# Substitutions in a helical minibinder against a GAF domain-containing protein

Target, a GAF domain-containing protein from Micrococcales: MTGPEVHEENVRVELSAAAERMLAGVCGAAIRSLGATLVTVSLWRPEQHDLVRIASNLPAVYRVGGISSGLGADWVRQCVIDQVSFIAEDEAAVTSDAFEHHDVLAALNLGAAINAVIARNGVFYGCLNVLGPAGSFTEAQLIEADALAARLIDTLAGL

Starting binder, 71 residues: MEEIILKLLEELIKYVKDEEIKDFLESFKRHLKYLISKKKNSKDPEEREKIEEAIERLIKELLDFLINNFR

Co-folded model of the target and the binder:
Amino acid sequence: MTGPEVHEENVRVELSAAAERMLAGVCGAAIRSLGATLVTVSLWRPEQHDLVRIASNLPAVYRVGGISSGLGADWVRQCVIDQVSFIAEDEAAVTSDAFEHHDVLAALNLGAAINAVIARNGVFYGCLNVLGPAGSFTEAQLIEADALAARLIDTLAGL
Amino acid sequence: MEEIILKLLEELIKYVKDEEIKDFLESFKRHLKYLISKKKNSKDPEEREKIEEAIERLIKELLDFLINNFR
């Protein structure tokens, strides 16, 4: 028997069939309409001060249940506290301390990112995250990502 | 002008029944406020110019959104 590889502990977030369909639908729409290479959805855990990935179009590389911790202070202020979506238009902004897996980003040619905030009434639930080649995203894509993120608010709030 | 757009958004949000559209408009409003504040606090003319351009693009995208949702 090949035993499971020992990894750092992952969080399992239980998702209803409806939640899984909504997440998959929004991720698919983001790939098609934004030209994203990588799409994930992160769930905010306020007590742990971290993000748990609950959806990924590339789960072999960005696994569901993976945790993002040690988030950059500026990113937290903007996205979590002020609840303003974040856009990184080029490689310098994408490789900041706010992003994990810099070597994977380079290997996948991911030089642009949007973190579209999923929030309502002052409560931050998480982000829809889309990444693609440098220059892929401007304000037009940010608006579309925010519209897609709005579709996820009820799903994340119900978790 | 940005303040007029913000007040328009605040009134429109009260009127909108569709929660998804309302959530989008709230997110748009937060982003616009953020850029306006960032412009006011910036001492760098090149930075202010870039922020002004971002505000203009965001307002254009809002207008396109409104047109699509009132046809």

The site combines a largely hydrophobic patch (target Val84, Ile143 and Ala147) with polar and charged residues, including Gln78, Gln83, Arg120, Glu139 and Asp146. The binder covers it with helices 2 and 3. All structures and binding effects described here are predicted by computation, not measured in a laboratory.

## 1. Glu49→Lys and Ala54→Arg

In binder helix 3, Glu49 has no persistent target contact and Ala54 only grazes target Glu139. Against the target, the pair makes for a better predicted binder and is carried forward. Arg54 forms a salt bridge with Glu139, while Lys49 stays clear. The bridge is a plausible cause, although neither substitution is tested alone.

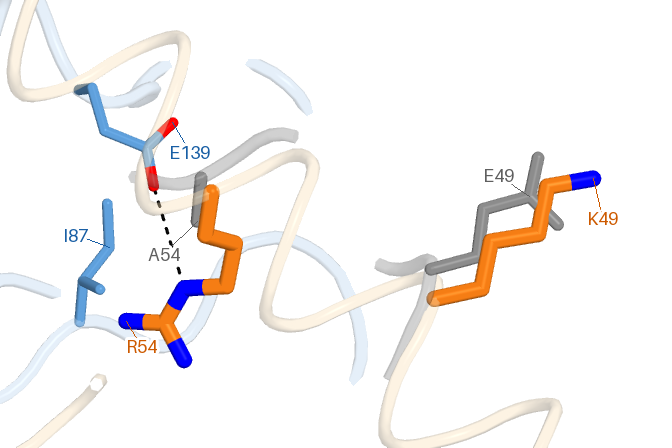
Ala54→Arg and Glu49→Lys with target Ile87 and Glu139; old side chains are gray, new ones orange and target residues blue. Dashes in these pictures mark polar contacts in a single prediction; only those that persist from model to model count as bonds in the text.

## 2. Glu19→Gln

Binder Glu19, in helix 2, forms a salt bridge with target Arg120. On the matter of this substitution, predicted binding improves, and Gln19 joins the running best. The neutral amide simply rests against Arg120. Binder Asp23 already pairs with that arginine, so a second acid nearby may be unnecessary, though the contacts do not explain the gain.

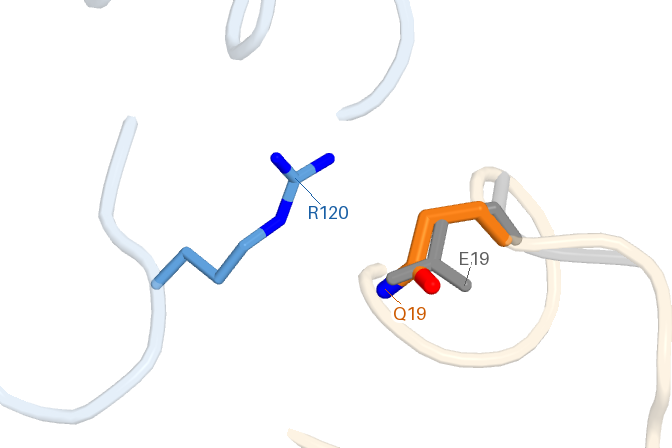
Glu19→Gln with target Arg120.

## 3. Phe24→Asp

Binder Phe24, in helix 2, lies against target Ile143, Asp146 and Ala147. The substitution leaves the modelled hold on the target far looser than that of the running best. Asp24 only brushes Ala147 and Ala150. Binder Ser27 and His31 gain contacts with Asp146, but Leu58 and Glu61 lose theirs with Glu139. A carboxylate is probably costly on a nonpolar surface beside another acid.

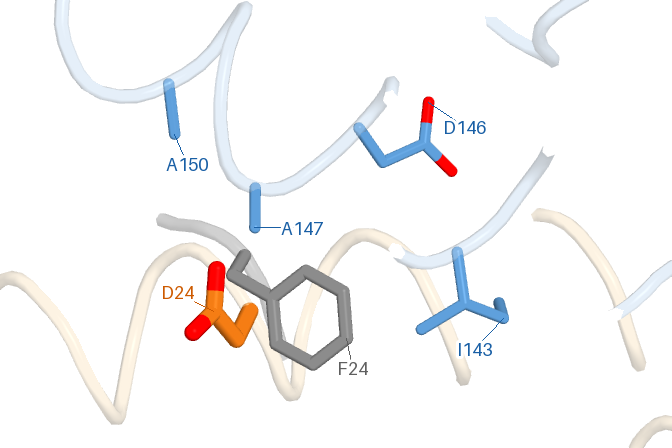
Phe24→Asp with target Ile143, Asp146, Ala147 and Ala150.

## 4. Arg30→Glu

Binder Arg30, in helix 2, lies against target Gln83 and hydrogen-bonds to its backbone. The charge reversal makes for a much worse predicted binder, with no reliable placement on the target. Glutamate cannot donate a hydrogen bond as arginine does, and it may also be repelled by target Asp82.

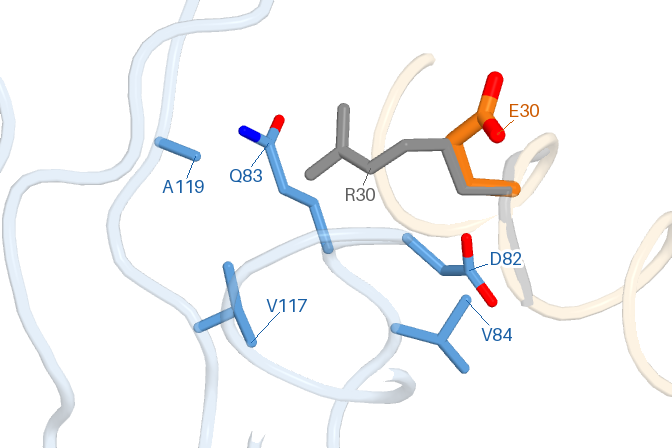
Arg30→Glu with target Asp82, Gln83 and Val84.

## 5. Phe24→Tyr and Ser27→Tyr

Binder Phe24 covers target Ile143, Asp146 and Ala147, while Ser27, a turn further along, skims Ser85 and Asp146. With both replaced, computed binding suffers. Tyr24 retains Ile143 and Ala147, and Tyr27 hydrogen-bonds to the backbone of Val117 and Ala119. However, binder Glu20 loses Arg151, and Leu58 and Glu61 lose Glu139, suggesting that the added bulk shifts the binder.

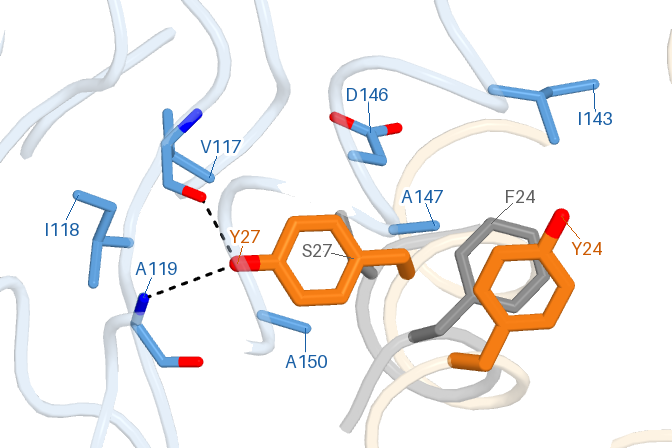
Phe24→Tyr and Ser27→Tyr with target Val117, Ala119, Ile143, Asp146 and Ala147.

## 6. Gln19→Asp

Binder Gln19 rests on target Arg120. Aspartate leaves the predicted hold looser than that of the running best. Despite its complementary charge, Asp19 hardly reaches the arginine. Like glutamate, it fares worse than the amide, suggesting that this position does not benefit from an acid.

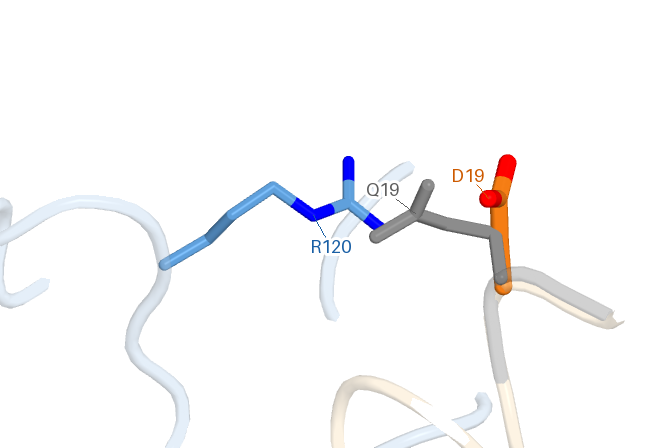
Gln19→Asp with target Arg120.

## 7. Gln19→Glu and Phe28→Tyr

In binder helix 2, Gln19 meets target Arg120 and Phe28 meets Ile143. The pair makes for a worse predicted binder. Glu19 restores the salt bridge, and Tyr28 keeps the Ile143 contact. Undoing the substitution in mutant 2 could account for the decline, so the effect of the new hydroxyl is unresolved.

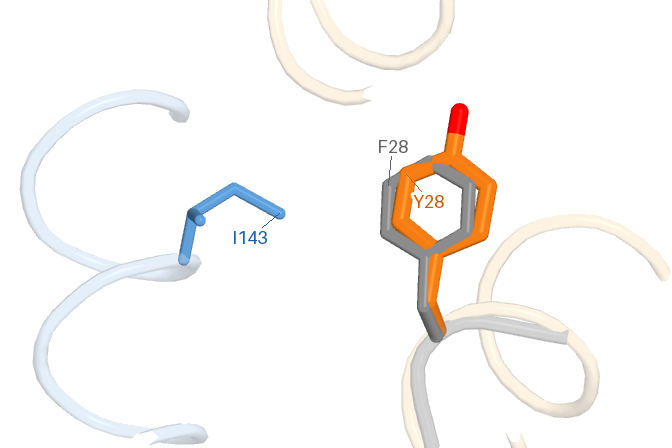
Phe28→Tyr with target Ile143.

## 8. Ser27→Ala and Tyr34→Lys

Binder Ser27 lightly touches target Ser85 and Asp146. Tyr34, also in helix 2, hydrogen-bonds to Gln78 and lies against it and Val84. Predicted binding suffers badly, and the mutant cannot be positioned with confidence. Lysine may be a poor cover for Val84, but the loss of the serine hydroxyl could also contribute.

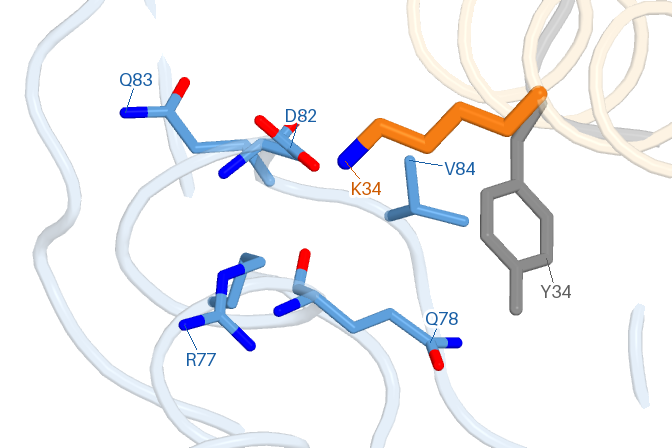
Tyr34→Lys, overlaid on the pose of the running best, with target Arg77, Gln78 and Val84.

## 9. Arg54→Pro and Leu58→Phe

In the running best, binder Arg54 forms salt bridges with target Glu89 and Glu139, and Leu58, also in helix 3, contacts Glu139 and Ile143. The pair leaves the modelled hold far looser. Pro54 scarcely meets Glu139, while Phe58 extends to Leu142. Proline removes the bridges and tends to disrupt helices, making it the likelier cause.

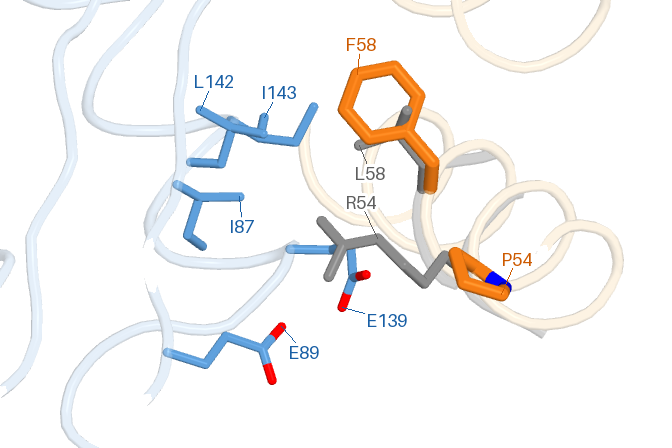
Arg54→Pro and Leu58→Phe with target Glu89, Glu139, Leu142 and Ile143.

## 10. Ser27→Lys and His31→Leu

In binder helix 2, Ser27 grazes target Ser85 and Asp146, and His31 lies on Val84. These substitutions make for a much worse predicted binder. Yet Lys27 forms a salt bridge with Asp146 and a hydrogen bond to the Val117 backbone, and Leu31 touches both Val84 and Leu142. The contacts do not explain the decline; crowding or partial burial of the lysine is possible.

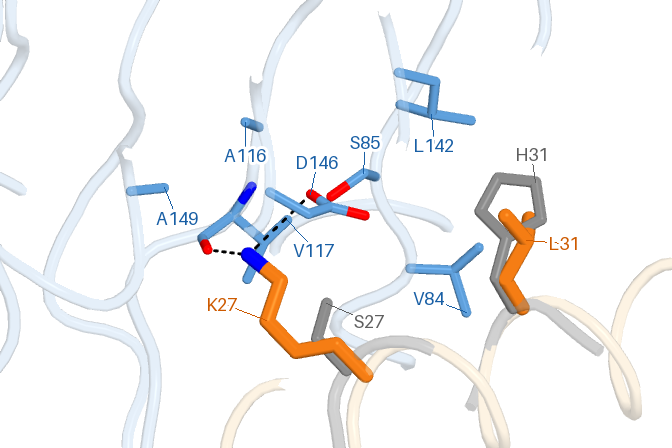
Ser27→Lys and His31→Leu with target Val84, Val117, Leu142 and Asp146.

## 11. Gln19→Leu and Arg57→Asn

Binder Gln19 contacts target Arg120, and Arg57, in helix 3, forms a salt bridge with Glu139. On the matter of this pair, computed binding suffers. Both new residues touch the same partners, but neutral Asn57 cannot form the bridge. That loss is a likely cause, although Leu19 may share responsibility.

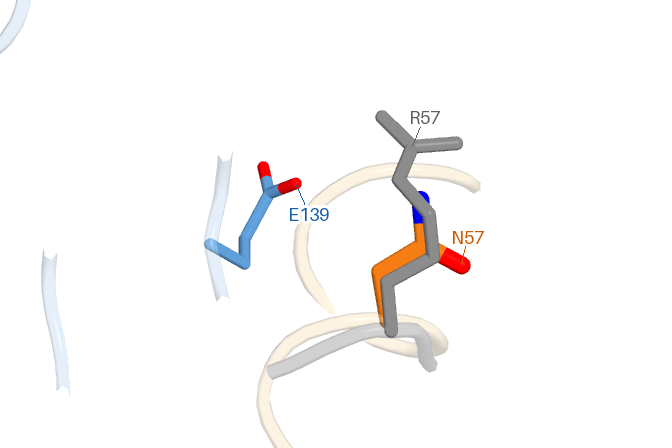
Arg57→Asn with target Glu139.

## 12. Glu20→Lys and Arg57→Gln

Binder Glu20, in helix 2, lies against target Arg151, while Arg57 pairs with Glu139. The substitutions leave the predicted hold far looser than that of the running best. Lys20 makes no lasting contact, perhaps because Arg151 repels it, and Gln57 touches Glu139 without a salt bridge. Binder Phe28 also loses Ile143. Disturbing charge complementarity at two separate places probably unsettles the interface.

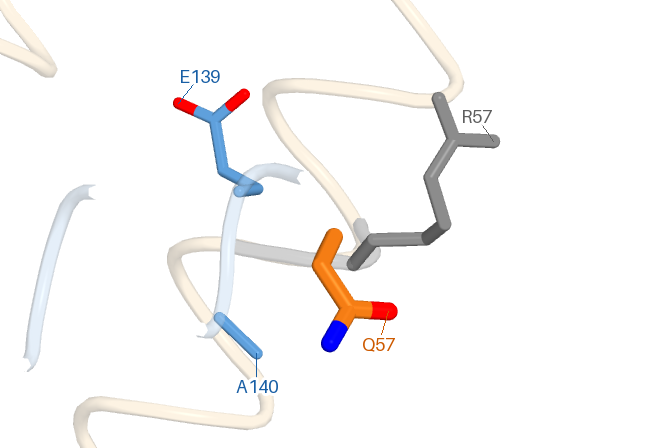
Arg57→Gln with target Glu139 and Ala140.

## 13. Gln19→Val and Tyr34→Met

Binder Gln19 rests on target Arg120, and Tyr34 engages Gln78 and Val84. The pair makes for an essentially unchanged predicted binder and is not carried forward. Val19 only grazes Arg120, and Met34 keeps Val84 but loses Gln78. Unless the substitutions offset each other, nonpolar cover of Val84 seems to matter more than the hydrogen bond.

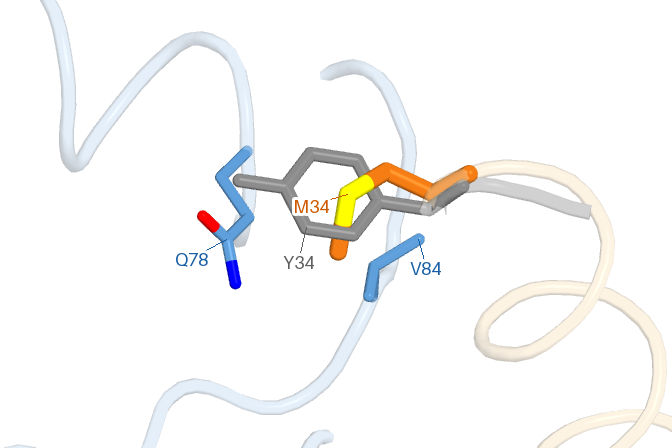
Tyr34→Met with target Gln78 and Val84.

## 14. His31→Asn

Binder His31 lies on target Val84. With asparagine, predicted binding is largely unaffected, and the running best keeps histidine. Asn31 hydrogen-bonds to Asp146 and the Ser85 backbone, and binder Ser27 also bonds to Asp146. These polar interactions appear roughly to offset the lost packing.

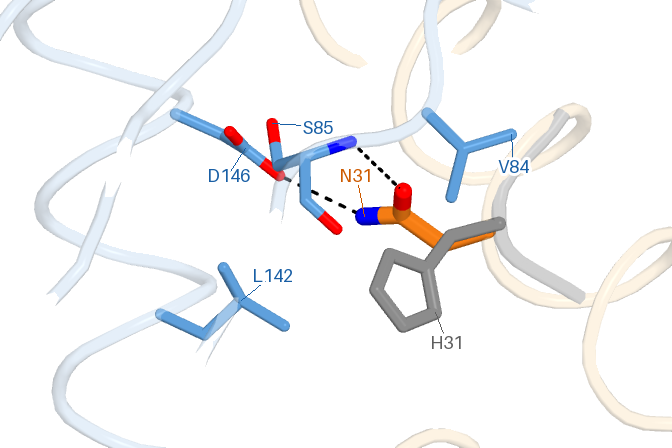
His31→Asn with target Val84, Ser85 and Asp146.

## 15. Phe24→Leu

Binder Phe24 contacts target Ile143, Asp146 and Ala147. Leucine leaves the modelled hold about as it was and is not retained. Leu24 reaches the same residues, although binder Glu20 loses Arg151 and Leu58 loses Glu139. An aromatic ring seems unnecessary here.

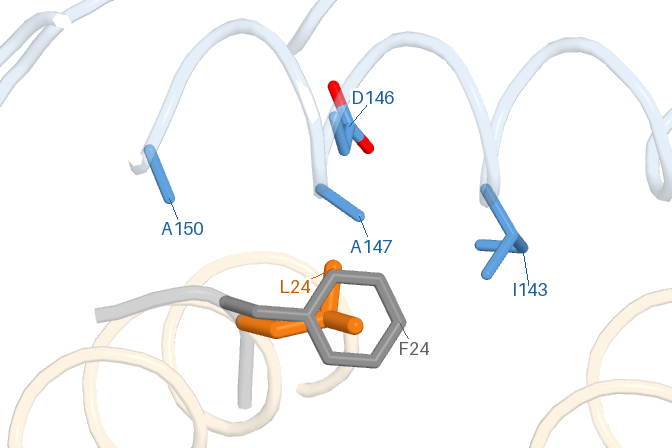
Phe24→Leu with target Ile143, Asp146 and Ala147.

## 16. Ser27→Ile and Arg54→Glu

Binder Ser27 skims target Ser85 and Asp146, while Arg54 bridges to Glu89 and Glu139. The pair makes for a much worse predicted binder, with no dependable bound arrangement. Glu54 would face like charges, and branched Ile27 may crowd the target surface. Either could be responsible.

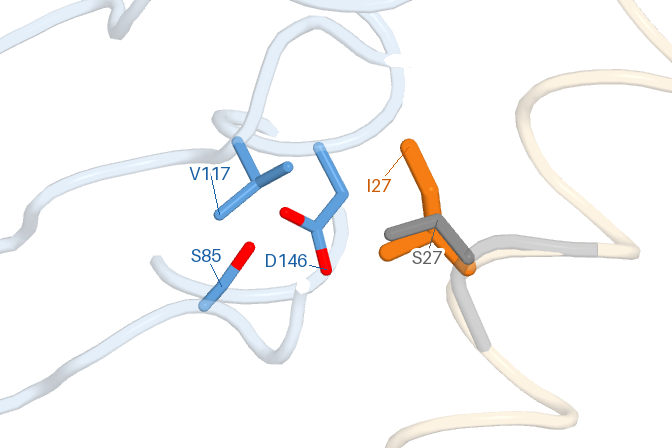
Ser27→Ile, overlaid on the pose of the running best, with target Ser85, Val117 and Asp146.

## 17. Leu62→Ile and Phe65→Tyr

In binder helix 3, Leu62 has no consistent target contact, and Phe65 lies on target Ile143 and Ala147. Predicted binding improves, and both substitutions enter the running best. Ile62 stays off the target, and Tyr65 retains only Ile143. The contacts do not account for the gain, which might reflect altered packing within the binder.

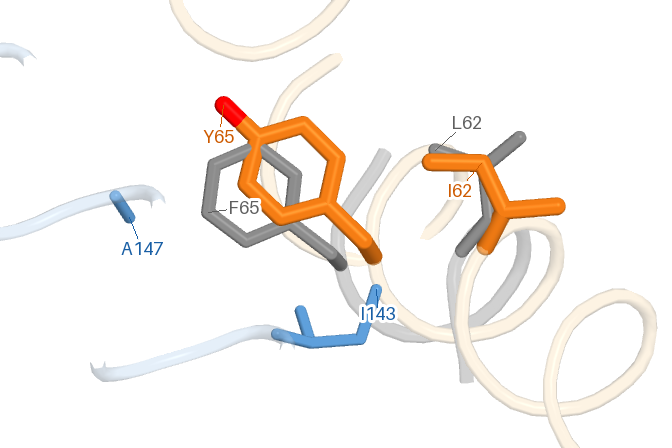
Leu62→Ile and Phe65→Tyr with target Ile143 and Ala147.

## 18. Phe24→Thr and Asp64→Lys

Binder Phe24 covers target Ile143, Asp146 and Ala147, whereas Asp64, in helix 3, makes no lasting target contact. The pair leaves the predicted hold tighter than that of the running best and is kept. Thr24 touches only Ala147, binder Ser27 settles against Asp146, and Lys64 stays clear. A small neutral residue may let helix 2 sit closer, or the added positive charge may suit this acidic target; the effects are not separated.

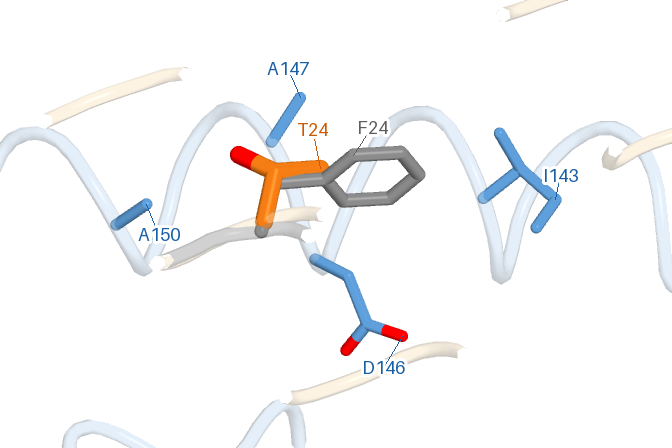
Phe24→Thr with target Ile143, Asp146, Ala147 and Ala150.

## The resulting design

Mutant 18 is the best overall, with a confidently modelled interface and far better predicted binding than the starting design. It carries Glu19→Gln, Phe24→Thr, Glu49→Lys, Ala54→Arg, Leu62→Ile, Asp64→Lys and Phe65→Tyr.

Final binder: MEEIILKLLEELIKYVKDQEIKDTLESFKRHLKYLISKKKNSKDPEERKKIEERIERLIKEILKYLINNFR

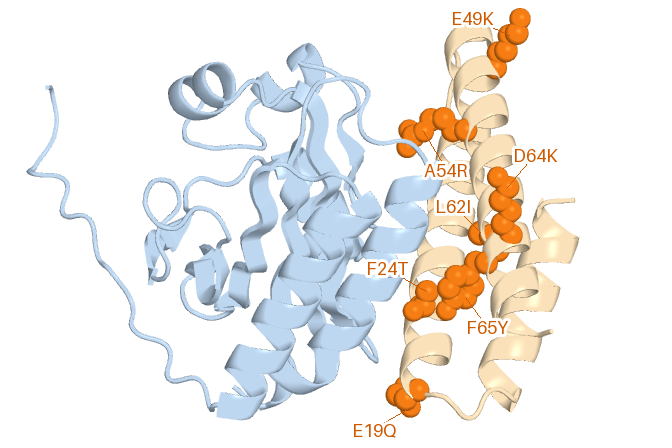
The final complex, with the target pale blue, the binder pale orange and side chains that differ from the start as orange spheres.

## What the target wants from a binder

The predictions favor nonpolar cover of target Ile143, supplied by binder Phe28, Leu58 and Tyr65, and of Val84, supplied by Tyr34, where methionine appears tolerable. Binder position 31 accepts histidine or asparagine. Position 24 suits an uncharged side chain (phenylalanine, leucine or, alongside Lys64, threonine), and aspartate there is strongly disfavored. Position 27 is best left as serine, since every larger replacement accompanies a decline, though always with a second substitution.

Around this patch, the predictions favor binder Arg30 at the backbone of target Gln83, and Arg57 against Glu139. Arg54 also appears useful near this acidic edge, although its salt bridges are not evident in the final model. Binder Asp23 pairs with target Arg120 and Glu20 meets Arg151, while position 19 does better with glutamine than with either acid.

Changes to avoid are acids at binder positions 30 and 54, proline within helix 3, and probably lysine at 20 or 34. A new salt bridge or hydrogen bond does not by itself ensure better predicted binding.